# Substitutions in a nanobody against a HAD family phosphatase

The target is a HAD family phosphatase from Bacteroidota, possibly a single domain of the full protein. The site is a patch of helices and loops where acidic side chains lie beside leucines and prolines.

Target sequence: MYRELYRPHLALIQGLGGFLRQADQSGVLMAIGSAATNFNIDFVLDNLDIRSYFNAIVGAEDVIESKPDPEVFLKGAGLLGVEPESCVVFEDVPKGAEAALNAGMSAIIVTTTHMEEEFANYPNVLFFISDYTDPRLAELF

Starting nanobody sequence: EVQLVESGGGVVQPGGSLRLSCVASRITISGDTMAWYRQTPGNQRDWLATITSSGRPYYADSVKGRFTVSRDNAKNTVYLQMNSLRPEDTALYYCRDNIRGYWGQGTLVTVSS

Backbone model:
């Protein structure tokens, strides 16, 4: 089963609500893995009414090491009860893709502030999306 | 050709200990994050432990406190020390190079009375 880990700022990206609904209906377990505090994560998830989609939250208080250390993603997979090799991480920064690689996970990159070329050294990157309406996401289910 | 070769498996009684080794050839693993998995017939591989290039370990809850992952970069080797073994630990044990995507051939551990 796949996991999806988001930073809170990604919650404003087009198509997220529909994607989360389809993933939930398909039985996909989802978690948040973020450098933000748990209070800030909760605030965003509650304001966007998407908290119920996430089976685990790993925020700044839950880890000792920051990305590119794999701790945040390994903890997320552990809380979901799933294997790292079956996980896909959604990230928008190079250190996040590297953390996923160190965790033994694939990554899909949301191109918000970083160019695709900045991810060239991360073989675990499957593809790049500009938002969650990308039709390739349907292949995850 | 690149190989990860596990060794140290065998038959052990419940409560016993084993030390698994994973030796890499044709690549240097000192810069790579390495992991241990196990598999029983008909099931997906279960993740057990990860060790970063700097030696920082992470464990699945099922083995935390009983298993210890370590590395010796001079010997191009990763270890899994397994203590307090239980019958449910019976499996084929694999090491993996997470960065390069290589898997070893596996070493069999049998825990039975």
């Amino acid at each position: 089963m796949y996991r999806e880990l988001y930073r809170p700022h990604l919650a404003l990206i087009q198509g997220l609500g529909g994607f989360l609904r389809q993933a939930d209906q398909s039985g996909v377990l989802m978690a948040i893995g973020s450098a933000a505090t748990n209070f800030n994560i909760d605030f965003v998830l509650d304001n966007l009414d998407i908290r119920s989609y996430f089976n685990a939250i790993v925020g700044a208080e839950d880890v000792i090491e920051s990305k590119p250390d794999p701790e945040v993603f390994l903890k997320g997979a552990g809380l979901l009860g799933v294997e790292p090799e079956s996980c896909v991480v959604f990230e928008d920064v190079p250190k996040g893709a590297e953390a996923a690689l160190n965790a033994g996970m694939s990554a899909i990159i949301v191109t918000t502030t970083h160019m695709e070329e900045e991810f060239a050294n991360y073989p675990n990157v499957l593809f790049f999306i500009s938002d969650y309406t990308d039709p390739r996401l349907a292949e995850l289910f | 050709e690149v190989q990860l070769v596990e060794s140290g498996g065998g038959v052990v009684q419940p409560g016993g200990s084993l030390r698994l080794s994973c030796v890499a050839s044709r690549i240097t693993i000192s810069g790579d994050t390495m992991a241990w998995y196990r598999q029983t017939p008909g099931n997906q591989r279960d993740w057990l432990a990860t060790i970063t290039s700097s030696g920082r370990p992470y464990y699945a809850d099922s083995v935390k406190g009983r298993f210890t992952v370590s590395r010796d970069n001079a010997k191009n080797t990763v270890y899994l020390q397994m203590n307090s073994l239980r019958p449910e630990d019976t499996a084929l044990y694999y090491c993996r190079d997470n960065i390069r995507g290589y898997w070893g051939q596996g070493t069999l551990v049998t825990v039975s009375s």

Every structure here, and every gain, loss or tie, is computed rather than measured. Residues are numbered sequentially along each chain, not by an antibody scheme.

At the start, the binder's CDR2 loop faces the target from Glu65 to Leu74, CDR1 and CDR3 meet target Asn102, and the framework lies against target Glu83 to Glu85. Each design makes substitutions in the parent sequence, meaning the best binder so far.

## Threonine 50 to tryptophan, arginine 56 to glutamate

How does this design compare with the parent sequence?

Result: It is predicted to underperform. In the parent, binder Thr50 rests against target Leu74, and binder Arg56 forms salt bridges with target Glu65 and Asp69. The variant cannot be placed reliably on the target. Tryptophan may crowd the interface and glutamate may repel the two acids, but the pair does not separate these effects.

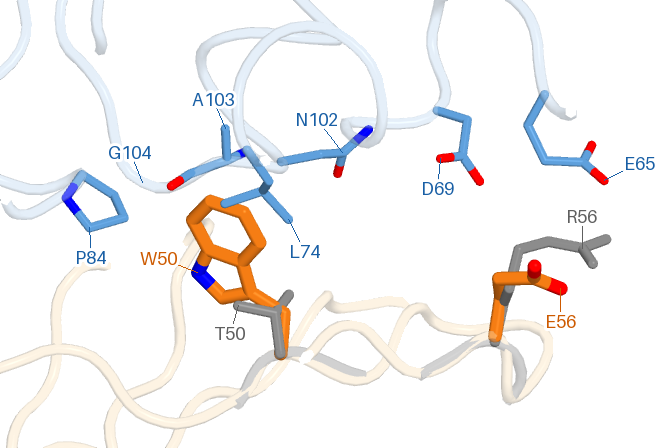
Threonine 50 to tryptophan and arginine 56 to glutamate on the parent's pose, with old side chains gray, new ones orange, and target residues including Glu65, Asp69 and Leu74 blue. Here and below, any dashes link polar atoms that lie close in one sampled model; the text follows the consensus of the predictions, so the two can differ.

## Arginine 56 to tyrosine, tyrosine 58 to tryptophan

Do these substitutions push affinity up or down?

Result: Down, by prediction. Binder Tyr58 normally hydrogen-bonds to target Asp69 and lies against target Glu71 and Leu74. Tryptophan lacks its hydroxyl, and a neutral tyrosine at 56 cannot form salt bridges. Either loss could matter, though the variant's binding geometry is uncertain.

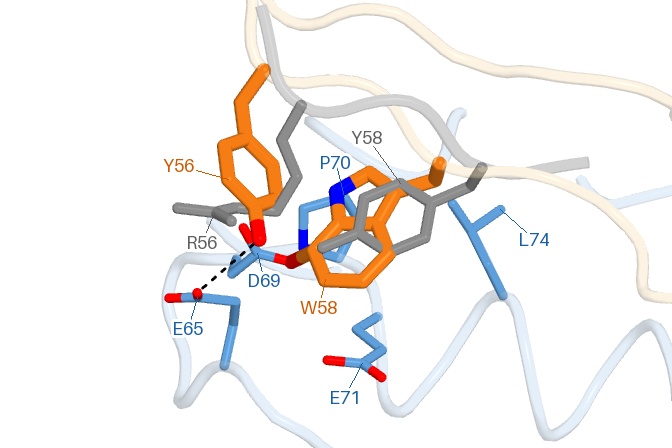
Arginine 56 to tyrosine and tyrosine 58 to tryptophan, near target Glu65, Asp69 and Leu74.

## Threonine 50 to tryptophan

Does this substitution alone make the binder less effective?

Result: Yes, weaker binding is predicted. No dependable complex emerges, even with binder Arg56 intact. The space beside target Leu74 probably fits a small threonine but not an indole ring.

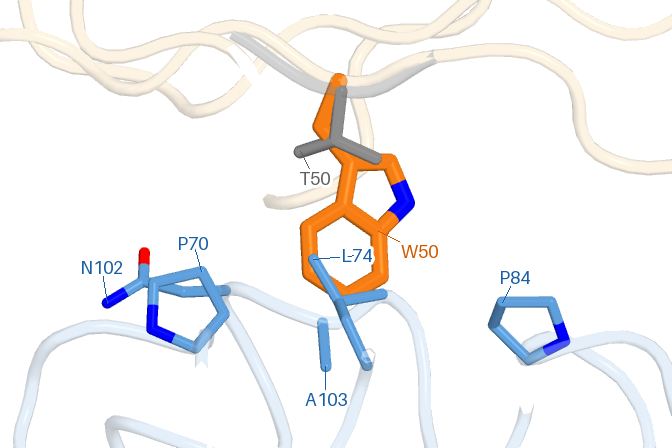
Threonine 50 to tryptophan on the parent's pose, near target Pro70, Leu74 and Asn102.

## Arginine 56 to histidine, tyrosine 58 to asparagine

In which direction, if any, does binding move for this design?

Result: Downward; predicted binding deteriorates. The new contacts are unresolved. Histidine, shorter than arginine and mostly neutral, is probably a poorer partner for target Glu65 and Asp69, while asparagine has no ring to cover target Leu74.

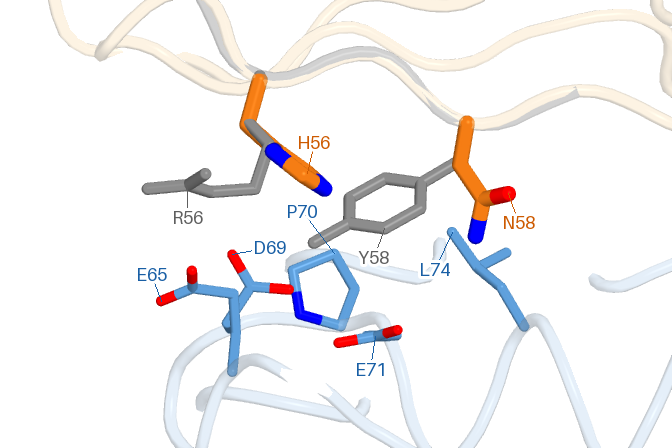
Arginine 56 to histidine and tyrosine 58 to asparagine on the parent's pose, near target Glu65, Asp69 and Leu74.

## Tyrosine 58 to histidine, isoleucine 99 to arginine

Is the binder improved by this pair?

Result: It appears so in the model, and both substitutions enter the parent sequence. Binder His58 keeps the hydrogen bond to target Asp69 and the contacts with Glu71 and Leu74, while its other packing moves from Asp69 to Pro70.

Binder Ile99 lies against target Leu101 and Asn102. The longer Arg99 keeps Leu101, reaches target Pro123 and hydrogen-bonds to the backbone of target Asn121. Binder Arg96 also gains a bond to the backbone of target Gly104. These added bonds may explain the gain, although neither substitution is isolated.

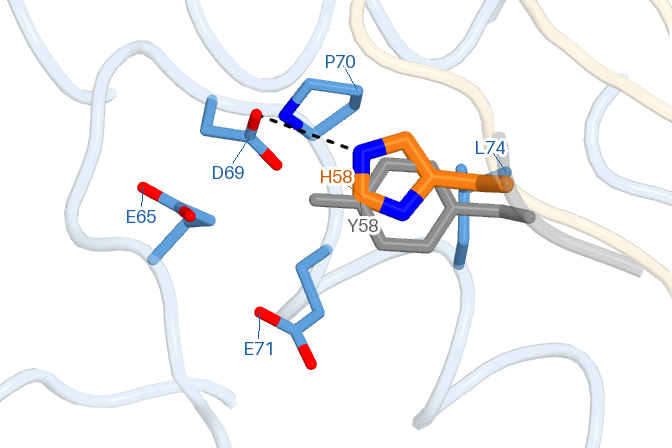
Tyrosine 58 to histidine, near target Asp69, Pro70, Glu71 and Leu74.

## Threonine 33 to serine, arginine 96 to leucine

Plainly, do these substitutions help or harm binding?

Result: They are predicted to help, and both are carried forward. Like threonine, binder Ser33 sits against target Asn102, but its hydrogen bond now goes to that residue's backbone. Binder Leu96 gives up the bond to target Gly104 and makes no lasting contact, while binder Tyr37 gains a bond to the backbone of target Glu85. The smaller side chains may let the surfaces settle together, but their separate contributions are unknown.

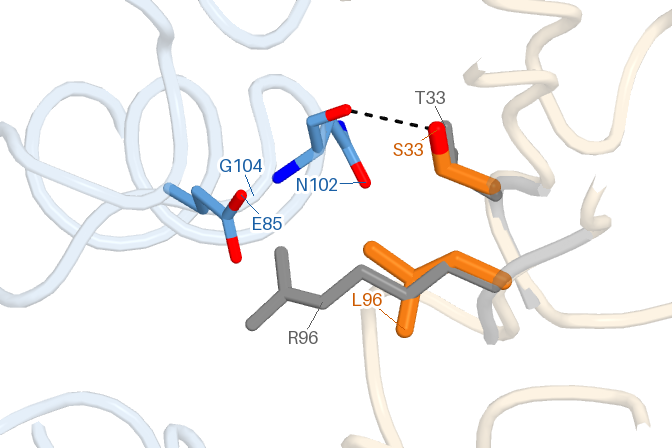
Threonine 33 to serine and arginine 96 to leucine, with target Glu85, Asn102 and Gly104.

## Threonine 52 to asparagine, arginine 56 to isoleucine

How does this design fare against the parent sequence?

Result: It is predicted to underperform by a wide margin, with no trustworthy placement on the target. Isoleucine cannot replace arginine's salt bridges to target Glu65 and Asp69. Asparagine, being more polar, may also fit target Pro70 less well than binder Thr52 does.

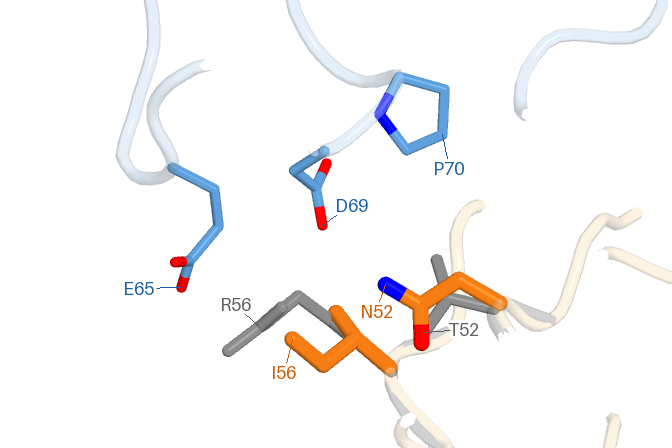
Threonine 52 to asparagine and arginine 56 to isoleucine on the parent's pose, near target Glu65, Asp69 and Pro70.

## Histidine 58 to lysine, arginine 99 to lysine

Would you expect two lysines to raise or lower affinity?

Result: Computed affinity drops sharply, and the bound arrangement is uncertain. At binder position 58, lysine offers the nearby acids a positive charge but has no ring to lay on target Pro70 and Leu74. At 99, it lacks arginine's reach and may miss the backbone of target Asn121. Either could be responsible.

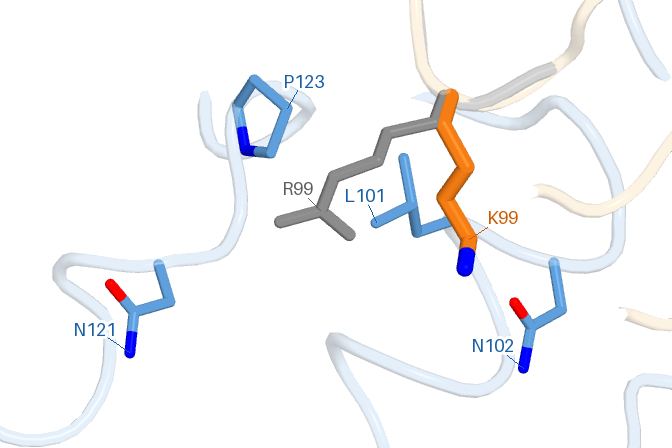
Arginine 99 to lysine on the parent's pose, near target Leu101, Asn121 and Pro123.

## Serine 33 to lysine

Does lysine here render the binder less effective?

Result: Yes, far less effective in the prediction. Binder Ser33 lies close enough to target Asn102 to bond with its backbone. The variant yields no reliable complex, plausibly because a long, charged side chain cannot fit there.

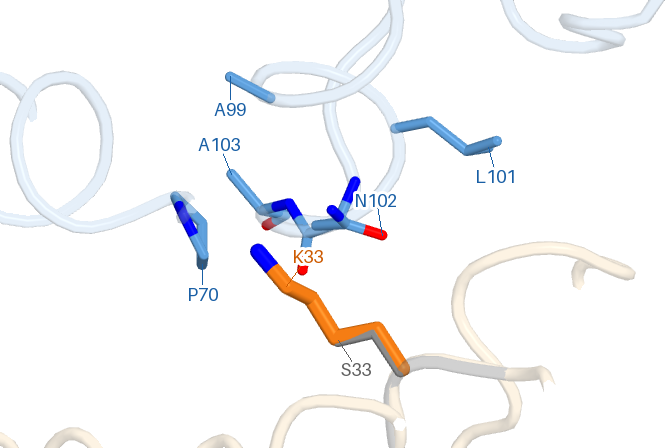
Serine 33 to lysine on the parent's pose, near target Pro70, Leu101 and Asn102.

## Histidine 58 to tyrosine, arginine 99 to leucine

Which way, if either, does binding change with this pair?

Result: Steeply downward, by prediction, leaving the new contacts undetermined. Leucine's side chain cannot reproduce the hydrogen bond from binder Arg99 to target Asn121. Since tyrosine already fits position 58 in the starting design, leucine is the likelier cause, though this pair alone cannot prove it.

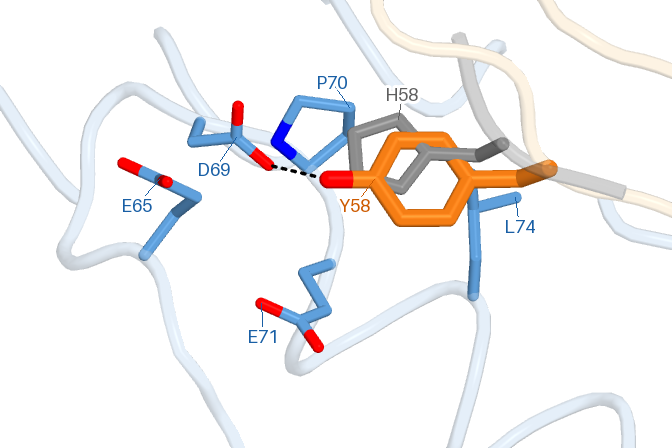
Histidine 58 to tyrosine, near target Asp69, Pro70, Glu71 and Leu74.

## Asparagine 98 to threonine

Does this substitution improve the binder?

Result: It appears not; predicted binding is about the same, and the parent sequence stays. Binder Asn98 bonds to the backbone of target Asn102 and touches target Gly104. Thr98 also bonds to Asn102, but rests against target Leu101 and Asn102 as the nanobody shifts.

Binder Trp47 gains contact with target Ala103 and Gly104, and binder Thr50 bonds to the Asn102 backbone. Meanwhile, binder Ser33 loses Asn102, and binder Tyr37 loses its bond to target Glu85. Gains and losses seem to cancel.

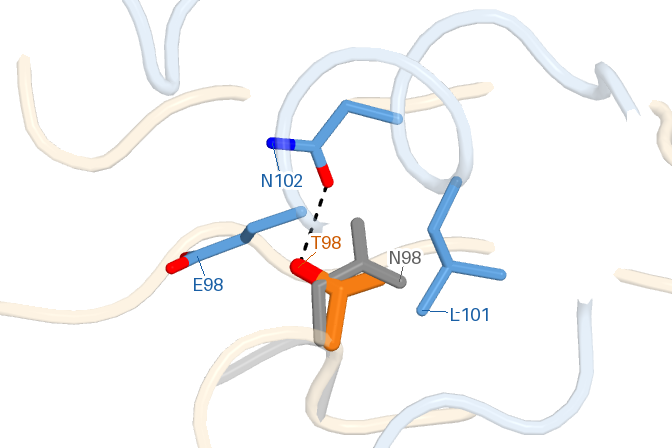
Asparagine 98 to threonine, with the parent laid onto the new pose, near target Glu98, Leu101 and Asn102.

## Arginine 56 to histidine, histidine 58 to lysine

Is this pair a help or a harm to binding?

Result: A large harm is predicted, with no credible binding geometry. The binder's positive charge effectively moves from 56 to 58. That apparently cannot replace an arginine bridging target Glu65 and Asp69 together with a ring covering target Leu74.

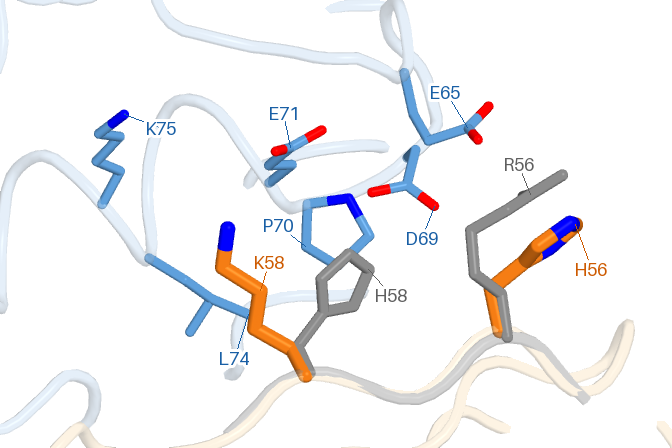
Arginine 56 to histidine and histidine 58 to lysine on the parent's pose, near target Glu65, Asp69, Glu71 and Lys75.

## Serine 33 to glutamine, histidine 58 to tyrosine

How do these substitutions affect the binder relative to its parent?

Result: It is predicted to perform far worse, and its contacts cannot be established. Glutamine can form hydrogen bonds but, like lysine, may be too long for serine's place against target Asn102. Its effect is not isolated here.

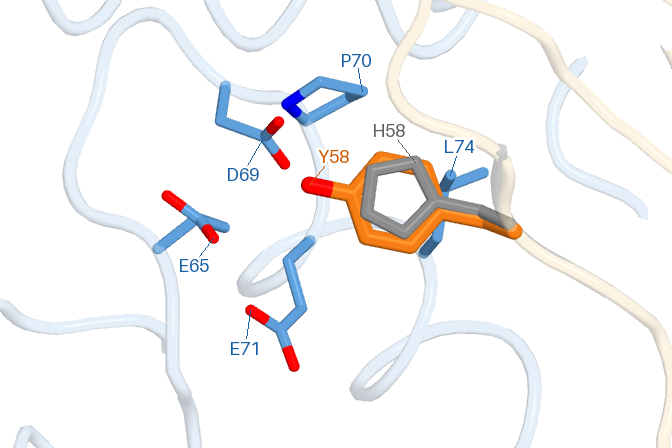
Histidine 58 to tyrosine on the parent's pose, near target Asp69, Glu71 and Leu74.

## Threonine 52 to aspartate, histidine 58 to tyrosine

In your view, does this pair send affinity up or down?

Result: Far down, according to the model, which finds no convincing complex. Binder Thr52 touches target Pro70, between the acidic Asp69 and Glu71. Aspartate may trade that packing for charge repulsion, although position 58 changes too.

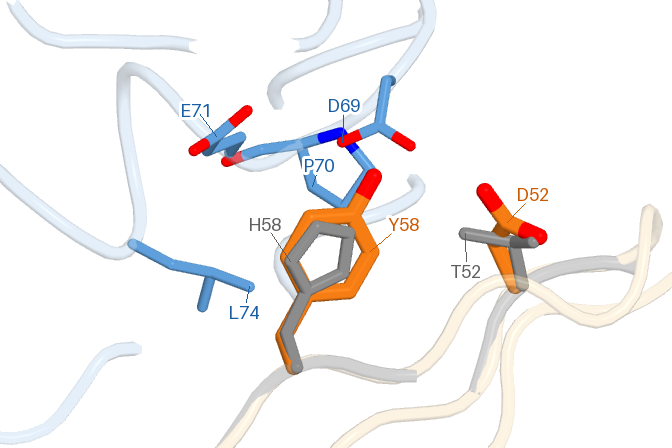
Threonine 52 to aspartate and histidine 58 to tyrosine on the parent's pose, near target Asp69, Pro70 and Glu71.

## Serine 33 to glycine

Does removing this side chain make the binder less effective?

Result: Yes, much weaker binding is predicted, and the placement becomes unreliable. Glycine removes the hydroxyl and the packing that serine offers target Asn102, and it may loosen CDR1. Smallness alone seems insufficient.

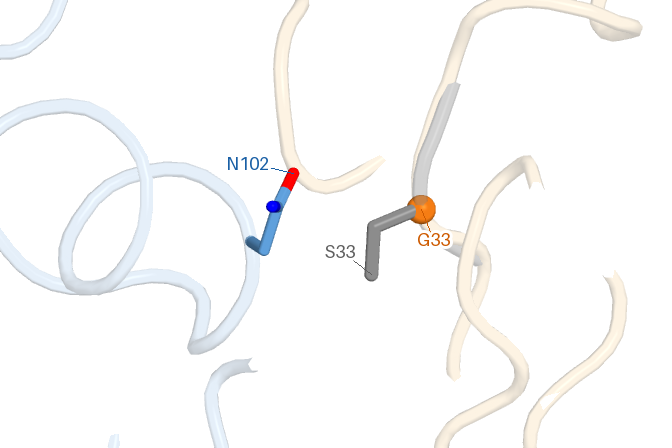
Serine 33 to glycine on the parent's pose, beside target Asn102.

## Threonine 50 to tyrosine

For this variant, what is the direction of any change in binding?

Result: Downward; modelled binding deteriorates greatly. In this parent, binder Thr50 only grazes target Leu74 and Asn102, yet tyrosine gives no dependable complex. As with tryptophan, crowding is the likely reason: light contact need not mean room for a ring.

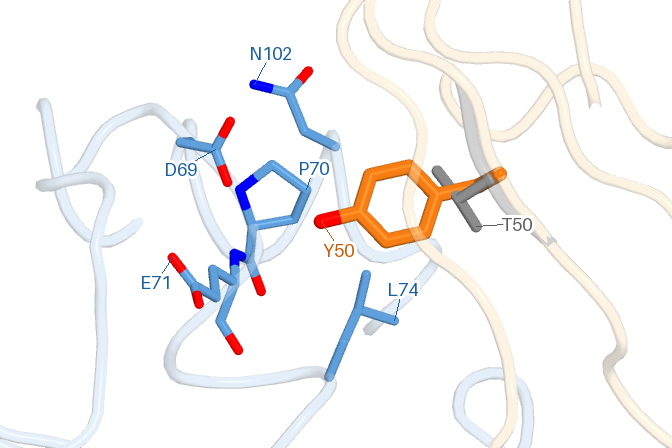
Threonine 50 to tyrosine on the parent's pose, near target Pro70, Leu74 and Asn102.

## Histidine 58 to tyrosine

Is the binder improved by this substitution on its own?

Result: It appears so; predicted binding improves, and tyrosine is kept. Binder Tyr58 preserves histidine's hydrogen bond to target Asp69 and its contacts with target Pro70, Glu71 and Leu74. It adds packing against Asp69, and binder Thr50 again rests on target Leu74. The larger ring probably fills this surface better.

The earlier pairs containing this substitution share the same parent, so their losses point to the accompanying binder residues: Leu99, Gln33 and Asp52.

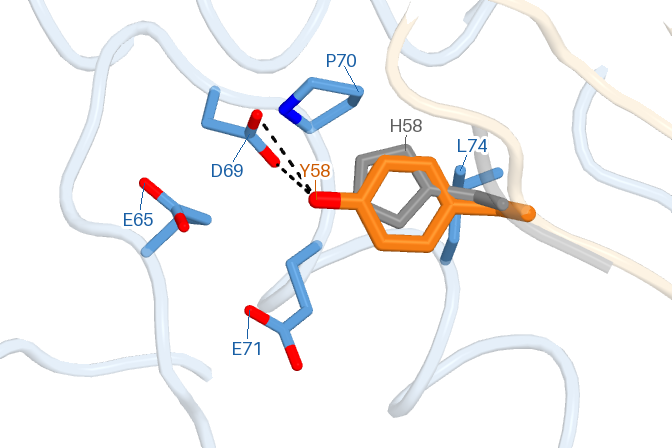
Histidine 58 to tyrosine, with target Asp69, Pro70, Glu71 and Leu74.

## The best design

Final sequence: EVQLVESGGGVVQPGGSLRLSCVASRITISGDSMAWYRQTPGNQRDWLATITSSGRPYYADSVKGRFTVSRDNAKNTVYLQMNSLRPEDTALYYCLDNRRGYWGQGTLVTVSS

This design is predicted to bind far better than the start, with a confidently modelled interface. It carries threonine 33 to serine, arginine 96 to leucine and isoleucine 99 to arginine, while position 58 is back to tyrosine.

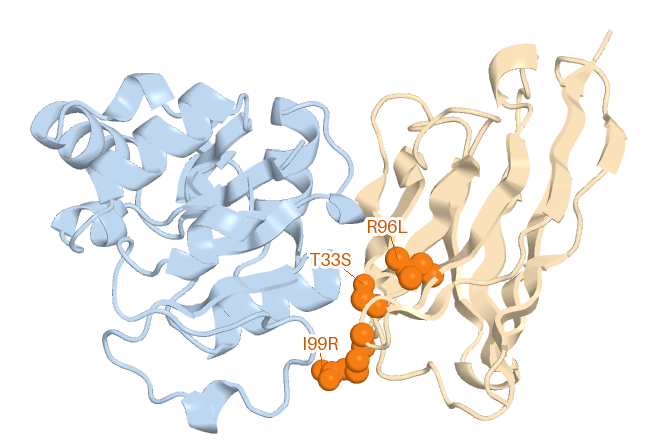
The final complex, with the target pale blue, the binder pale orange, and side chains that differ from the start as orange spheres.

## What this target wants from a binder

In CDR2, the predictions favor Arg56 against target Glu65 and Asp69, although every replacement of it comes with a second substitution. At 58 they favor a hydrogen-bonding ring, tyrosine over histidine, spanning target Asp69 to Leu74. Compact threonines at 50 and 52 suit target Leu74 and Pro70.

Around target Asn102, they favor a small hydroxyl side chain at binder position 33 and accept asparagine or threonine at 98. Binder Arg99 extends the interface to the backbone of target Asn121, whereas Leu96, favored together with Ser33, makes no steady contact. The binder's framework, never varied, sets Trp47 against target Leu74 and Pro84, and its Tyr37, Arg45 and Trp103 around target Glu85.

The predictions argue against large aromatics at binder position 50, glycine or long side chains at 33, aspartate at 52 and leucine at 99. On the evidence of paired substitutions only, they also discourage giving up Arg56 or placing lysine at 58 or 99, even on so acidic a site.